A small alanine near the end of a helix, surrounded by binder side chains, was the most distinctive residue of this site on holo-[acyl-carrier-protein] synthase from Eubacteriales. The binder was a nanobody (VHH), numbered here sequentially along its chain. Every structure and every effect on binding came from computational prediction, and none was measured.

Target sequence: MLYTGIDLTEIDRIRRAARNPRFVTRVFSAEEQAYFAGQKDPFPSMAACFAAKEAFSKALGTGVRGFKLAEVSVVHDAFGAPRLRLSGAAAQRAEERGILELSLSLTHTDALAAAVVVAIGRPGLQEGV

Starting nanobody: QVQLQESGGGLVQPGGSLRLSCAASGRIDDDYNISWFRQAPGKEREFVAVAHKGTGFTFYADSVQGRFTVSRDDAKNTVYLQMNSLKPEDTAVYYCAIAVMRGGRSIYDYWGQGTQVTVSA

Computed backbone of the complex, before any changes:
């Protein structure tokens, strides 16, 4: 089964929301925060990571219910490619949906960040026998 | 070349306070950020806090939010970590670090030697 989710996020909306430090700690994992801390302008990356969490939720068909956004973490491999790392309830939701692999792509302009999540899974309960 | 030196670690009782310092020396770009990390025995190094120079924002790991305060003295190229309400789980070696851009990504290449913080009765 192939599942997809896409999200667009305005960078300025993230910049404004980040004025509240609890937004940052509730939404972003420690690994994501370390990544942002090293950047000259962190808000495009913050918006892209936020969009990735929303796109993941859409790909699973659940929205953002039942897990914390920080449990869907954007990480980077040795080549700098973005990947999703799941923990806690987010990982449980992916397992329940039979998700085998996740792929992530990110991009941004000066104003918008975009994320696409593609998931490959087993035929689920929705397909039946 | 950049060198980082942490100081201010020590032994403290639960509920106590410590103030860590990280002094940067050498050739430094105007817009780099000095971040705090820590590593407990047998665990991976984790992000703690940063006072982001370019934006003025502060970022904190959830585990220290409300208890730790990060600040900077740009004239001295020094950042500080005020640690209040310390808990045994805050026991770790605390490092400061600077990221560089490699292939369009930030990678932490410059690390201090670390300062030990121990919180125990």

That alanine was the target's A37, and the binder's F47, V50, H52 and F59 packed against it. Just beyond it, the target's G38 and Q39 offered backbone groups for hydrogen bonds, and its K40 formed a salt bridge with the binder's D31. CDR2 reached toward the target's A18, P42 and F43, and CDR3 toward its H76 and G80. Each mutant was built from the best design so far, called the reference, and compared with it. Substitutions were always in the binder, and the partners named for them belong to the target.

The first mutant carried Y to Q at position 108, in CDR3. The tyrosine had packed on A34 and hydrogen-bonded to the backbone of A34 and G38. The predicted effect was negative, and the model could not place the mutant reliably. Glutamine can make hydrogen bonds, but it probably lacked the reach and rigid packing surface of the ring.

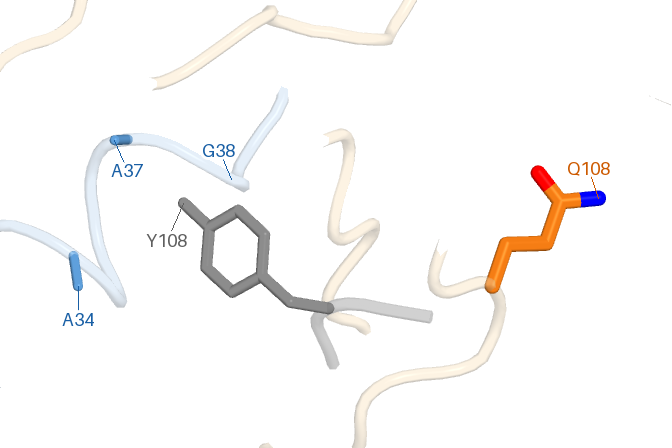
Y to Q at position 108, overlaid on the reference pose near target A34, A37 and G38, with the old side chain gray, the new one orange and target residues blue. These views use one predicted model apiece and draw its polar contacts as dashes; the discussion ignores those that don't recur across predictions.

The next mutant combined N to Y at position 33 with A to N at position 99. The asparagine, in CDR1, had hydrogen-bonded to the backbone of Q39, and the alanine, in CDR3, had rested on G38. Predicted binding was greatly reduced, and no dependable pose emerged. Both substitutions added bulk near the target's backbone, so either could have crowded it.

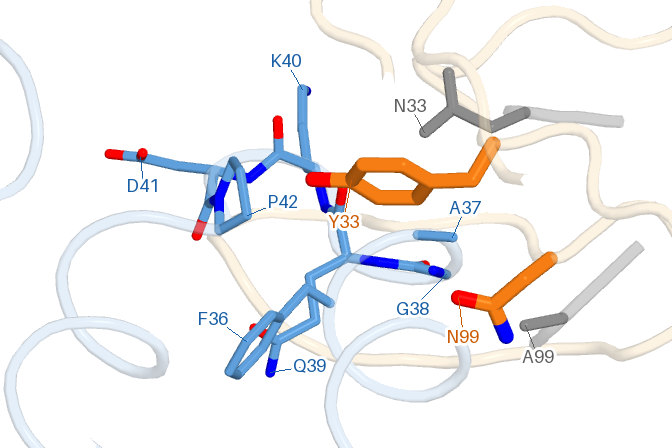
N to Y at position 33 and A to N at position 99, overlaid on the reference pose beside target F36 through P42.

A to S at position 99 was paired with Y to V at position 108, altering both residues that met G38. The modelled interaction got much weaker, and the pose was uncertain. Valine has no side-chain hydrogen bonds to offer, while serine puts a polar group into a close contact, but their effects could not be separated.

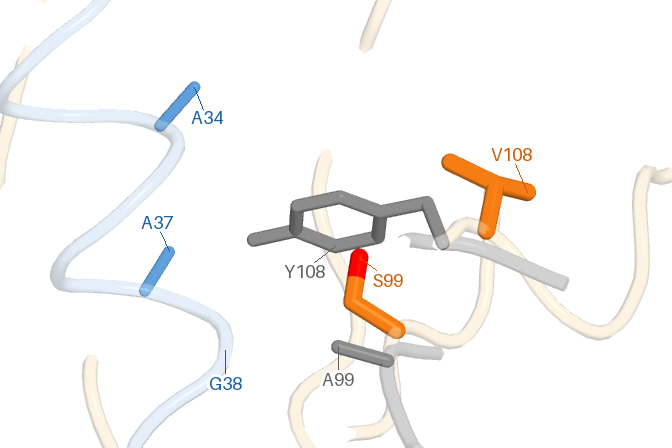
A to S at position 99 and Y to V at position 108, with target A34, A37 and G38.

S to D at position 35 changed a CDR1 serine that only grazed A37. This mutant was expected to be a far weaker binder and had no trustworthy pose. A plausible cause was the cost of burying a charge beside a methyl group. A residue with little contact can still occupy a sensitive place.

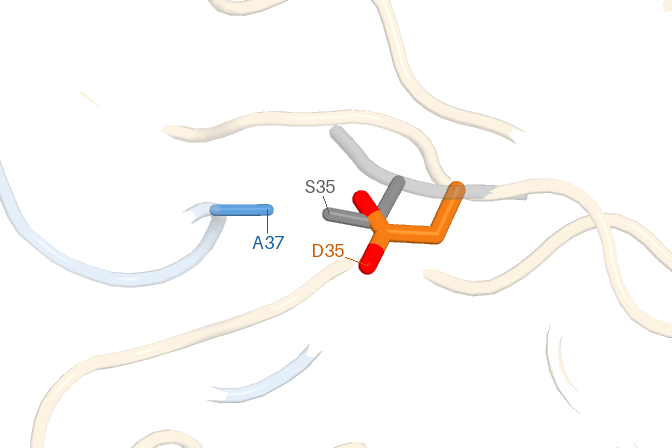
S to D at position 35, with target A37.

In CDR2, H to N at position 52 accompanied F to M at position 57. The histidine had packed on A37 and P42 and bonded to the Q39 backbone, while the phenylalanine had lain against A18, R19 and F43. Predicted binding was reduced, with no reliable placement. Each substitution removed a flat ring, which may have loosened the packing.

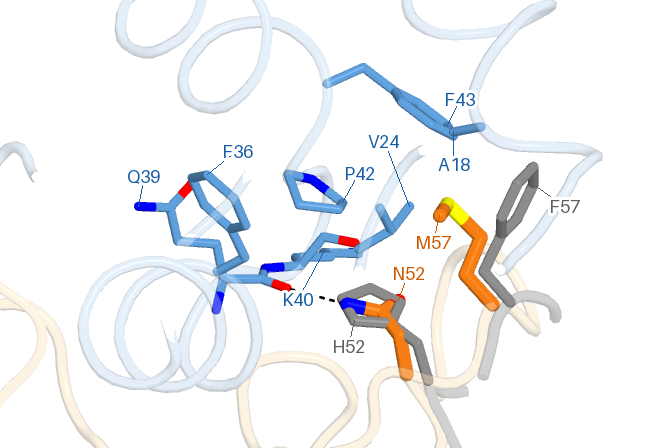
H to N at position 52 and F to M at position 57, with target residues including A18, Q39, P42 and F43.

S to D at position 35, beside A37, returned with T to E at position 55, where threonine had touched F43. The predicted effect was strongly negative, and the pose was again unresolved. The aspartate had done comparable harm alone, so little could be learned about the glutamate.

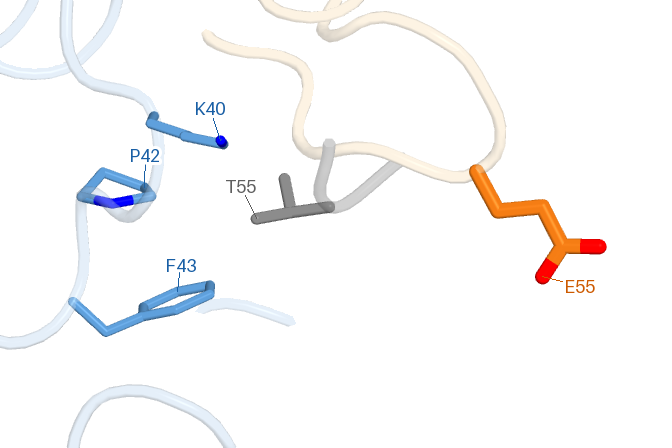
T to E at position 55, overlaid on the reference pose near target K40, P42 and F43.

Another mutant joined N to D at position 33 with F to Y at position 57. The old residues had contacted the Q39 backbone and the patch of A18, R19 and F43, respectively. The modelled interaction became far weaker, and no convincing complex formed. Aspartate cannot donate a hydrogen bond as asparagine does, and tyrosine adds a hydroxyl that needs a partner. This pair alone could not show which mattered.

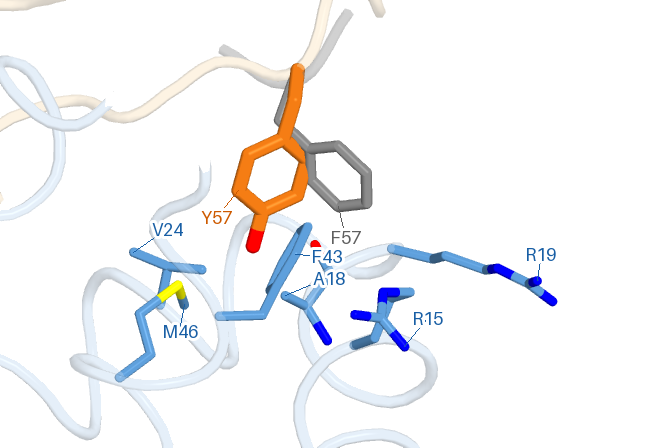
F to Y at position 57, overlaid on the reference pose near target A18, R19, F43 and M46.

N to G at position 33 came with F to Y at position 59. The asparagine had bonded to Q39, and the phenylalanine had covered F36, A37 and P42. A weaker binder was expected, and its position on the target was uncertain. The missing amide or the new hydroxyl in nonpolar surroundings could have been responsible.

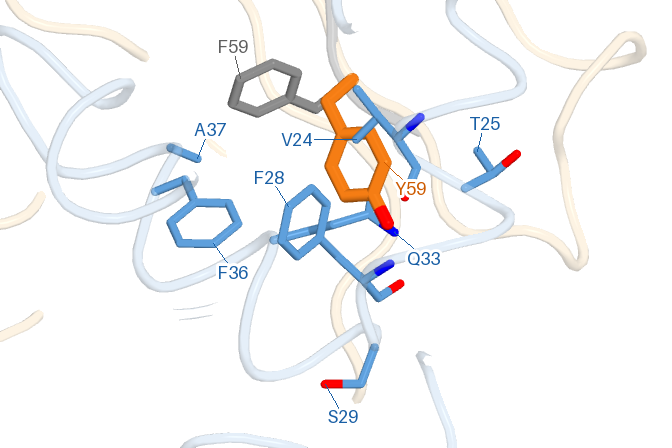
F to Y at position 59, overlaid on the reference pose near target V24, Q33, F36 and A37.

T to R at position 55 and A to Q at position 99 replaced the residues touching F43 and G38. Predicted binding was sharply reduced, leaving no credible pose. Glutamine may have been too long for the space over G38, or arginine unwelcome near the target's K40.

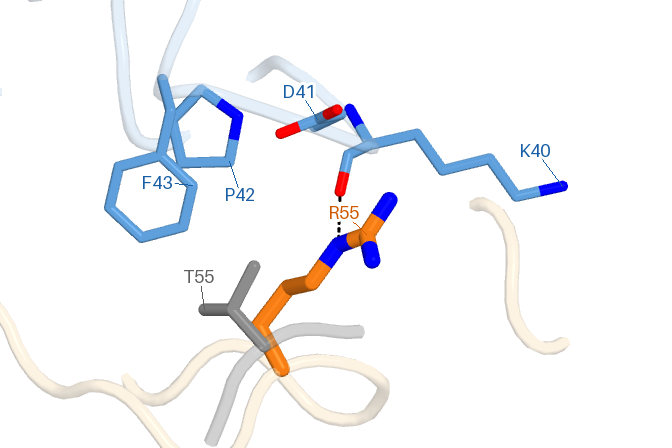
T to R at position 55, with target K40, D41, P42 and F43.

F to Y at position 57 was then made alone, at the ring that packed on A18, R19 and F43. Predicted binding was greatly improved, and this mutant became the reference. The tyrosine packed on A18, F43 and M46 and hydrogen-bonded to the A18 backbone. Elsewhere, the binder's F59 gained contact with Q33, its D62 with T25, and its G104 backbone bonded to Y35. The hydroxyl probably anchored the ring without sacrificing its nonpolar packing. In hindsight, the aspartate at position 33 was the likely problem in the earlier pairing.

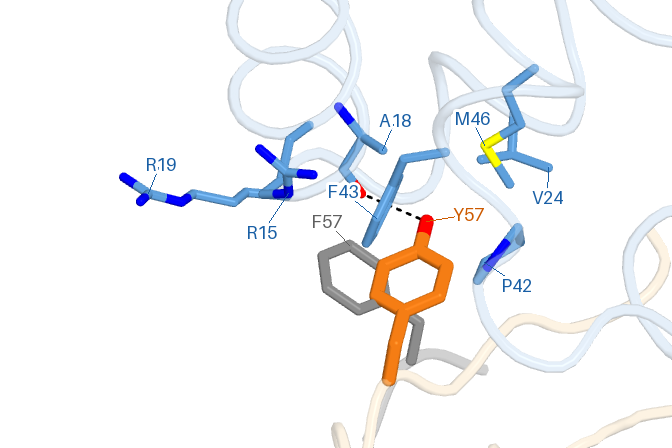
F to Y at position 57, with target residues including A18, R19, F43 and M46.

On this reference, H to I at position 52 was combined with S to V at position 106. The histidine packed on A37 and P42 and bonded to the backbone of F36 and Q39. The serine lay against Y35, bonding to its backbone and to Q39. The predicted effect was negative. Both new residues kept the packing but lost the hydrogen bonds, and the binder's F59 shifted from Q33 and A37 toward P42. Branched side chains may have fitted poorly, or the serine's bonds may have been missed.

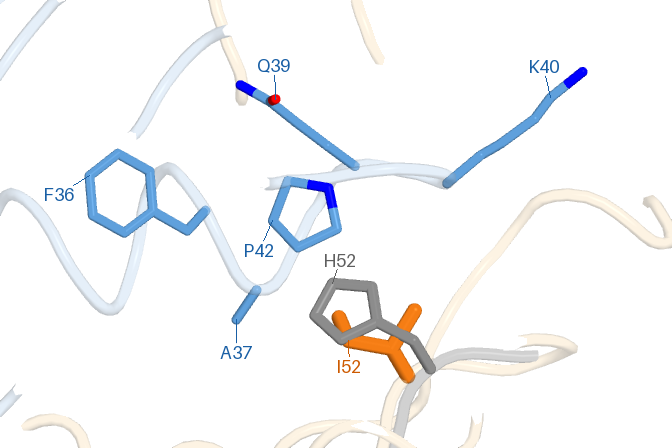
H to I at position 52, with target F36, A37, Q39, K40 and P42.

H to V at position 52, the histidine over A37 and P42, was tried with R to H at position 105. That arginine had packed along H76, D77, A78 and G80, bonding to the backbone of D77 and A78. The modelled interaction got much weaker. Valine touched only P42, while the new histidine lay on Y35 and G80 and bonded to the G80 backbone. The binder's G104 and S106 also lost contacts with Y35. Valine was perhaps too short to cover A37, though neither substitution was isolated.

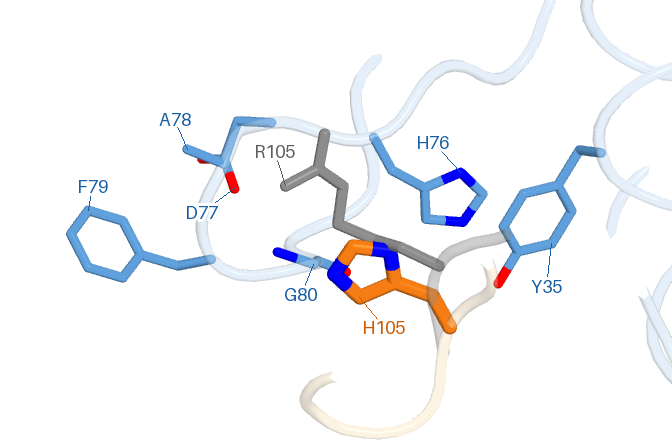
R to H at position 105, with target Y35 and H76 through G80.

N to E at position 33 went with K to Y at position 53. The asparagine now bonded to the backbone of both A37 and Q39, whereas the lysine had no lasting partner. The mutant was expected to bind far more weakly and could not be placed with confidence. Every replacement of the binder's N33 had accompanied a predicted loss, suggesting that its short amide suited this backbone, although a second substitution was always present.

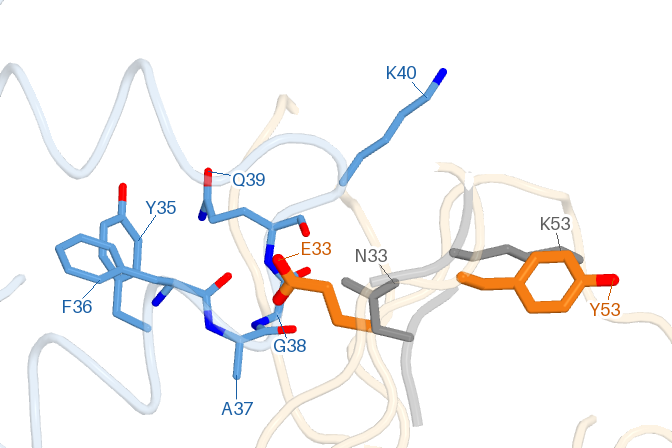
N to E at position 33 and K to Y at position 53, overlaid on the reference pose beside target Y35 through K40.

H to F at position 52 was paired with F to M at position 59. The histidine had covered A37 and P42 and bonded to F36 and Q39, and the phenylalanine had packed on V24, Q33, F36, A37 and M46. The predicted effect was positive, and both substitutions entered the reference. F52 packed on F36, A37 and P42, while M59 kept the old partners except M46. The binder's Y57 gained P42, although its G104 and S106 lost hydrogen bonds to Y35. The histidine's bonds were evidently dispensable here. A flat nonpolar ring beside a flexible methionine may have fitted better, but the credit belonged to the pair.

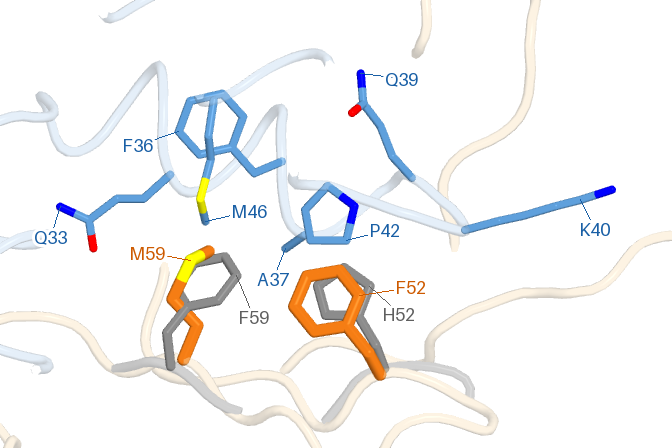
H to F at position 52 and F to M at position 59, with target residues including Q33, F36, A37 and P42.

Y to G at position 57 and A to K at position 99 followed. The tyrosine had bonded to A18 and packed on A18, P42, F43 and M46, and the alanine had sat on G38. Predicted binding was reduced. Glycine made no stable contact, and lysine merely brushed A37 and G38. The binder's M101 picked up contacts with Y35, G38 and Q39, but its Y108 lost hold of A34 and G38. Both the missing ring and a CDR3 displaced by lysine were plausible causes.

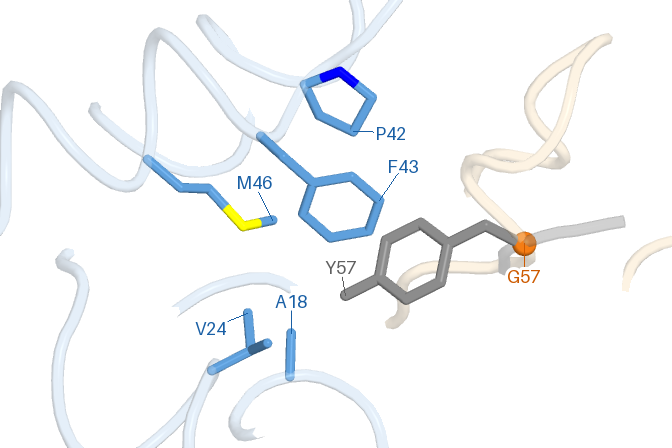
Y to G at position 57, with target A18, V24, P42, F43 and M46.

S to L at position 35 was combined with G to I at position 104. The serine had scarcely reached A37, and the glycine had no consistent partner. The modelled interaction was much weaker. Leucine packed on A37, while isoleucine packed on G80 and bonded through its backbone to Y35. However, the binder's N33 lost its bond to A37, its F37 left A34, and its F47 left Q33. Leucine may have acted as a wedge, with new contacts coming at the expense of established ones.

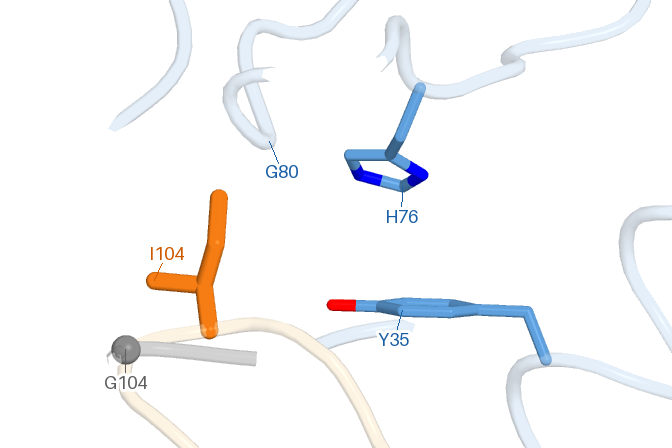
G to I at position 104, with the reference overlaid on the new pose near target Y35, H76 and G80.

R to S at position 105 shortened a side chain that packed on A78, F79 and G80 and bonded to the A78 backbone. Predicted binding was essentially unchanged, so the reference stayed. Serine only skimmed Y35, H76 and G80, suggesting that the arginine's peripheral contacts had contributed little.

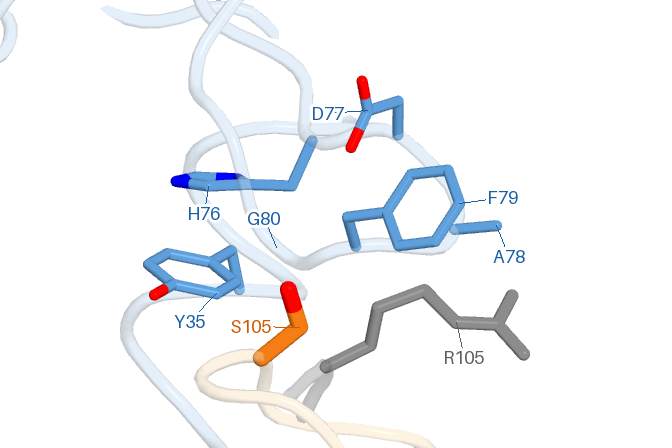
R to S at position 105, with target Y35 and H76 through G80.

G to P at position 104 replaced the glycine that lacked a regular partner. The predicted effect was neutral, and the reference was kept. Proline packed on G80 and bonded through its backbone to Y35, as isoleucine had. These contacts seemed neither to help nor to harm, which cast further suspicion on the leucine at position 35 in the earlier pair.

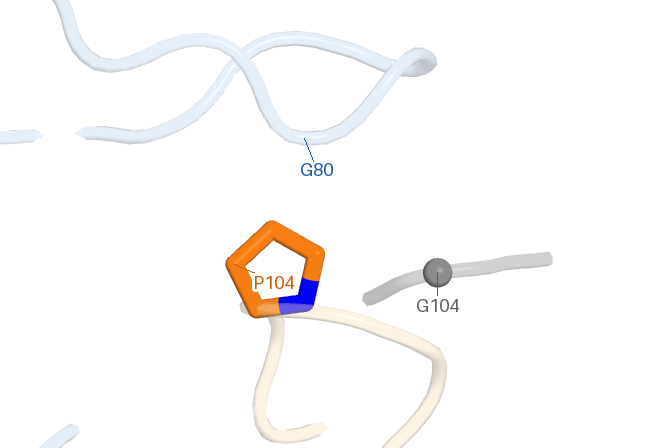
G to P at position 104, with the reference overlaid on the new pose near target G80.

The best design overall therefore carried H to F at position 52, F to Y at position 57 and F to M at position 59, all in CDR2. It had a confidently modelled interface and was expected to be a far stronger binder than the starting nanobody.

Final sequence: QVQLQESGGGLVQPGGSLRLSCAASGRIDDDYNISWFRQAPGKEREFVAVAFKGTGYTMYADSVQGRFTVSRDDAKNTVYLQMNSLKPEDTAVYYCAIAVMRGGRSIYDYWGQGTQVTVSA

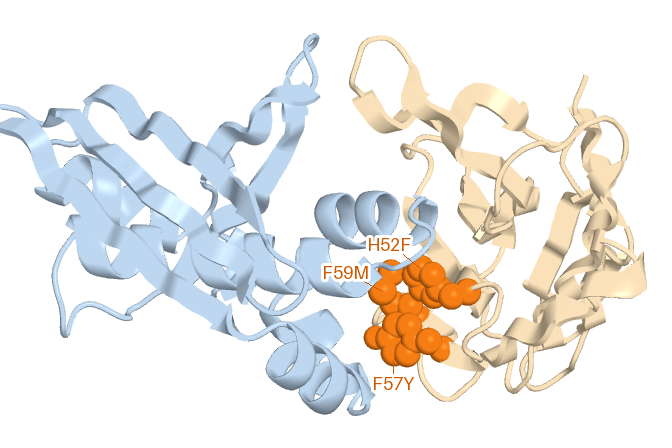
The final complex, with the target pale blue, the binder pale orange and side chains that differ from the start as orange spheres.

For this target, the predictions favored nonpolar cover over its A34, F36, A37 and P42, supplied by the binder's F52 and M59 together with the untested F37, F47 and V50. They also favored well-placed hydrogen bonds to exposed target backbone. The clearest case was tyrosine at binder position 57, bonding to A18 while packing on P42, F43 and M46. Tyrosine at position 108 served A34 and G38, and asparagine at position 33 appeared to suit A37 and Q39.

Binder positions 35 and 99 seemed best kept small, as serine and alanine, while positions 104 and 105 each tolerated a substitution without gain. The predictions argued against acidic residues at positions 33 and 35, bulk pressed against the target's A37 and G38, and loss of the rings at positions 52, 57 and 108. Several of those cautions rested on paired substitutions and were less certain than the preference for tyrosine at positions 57 and 108.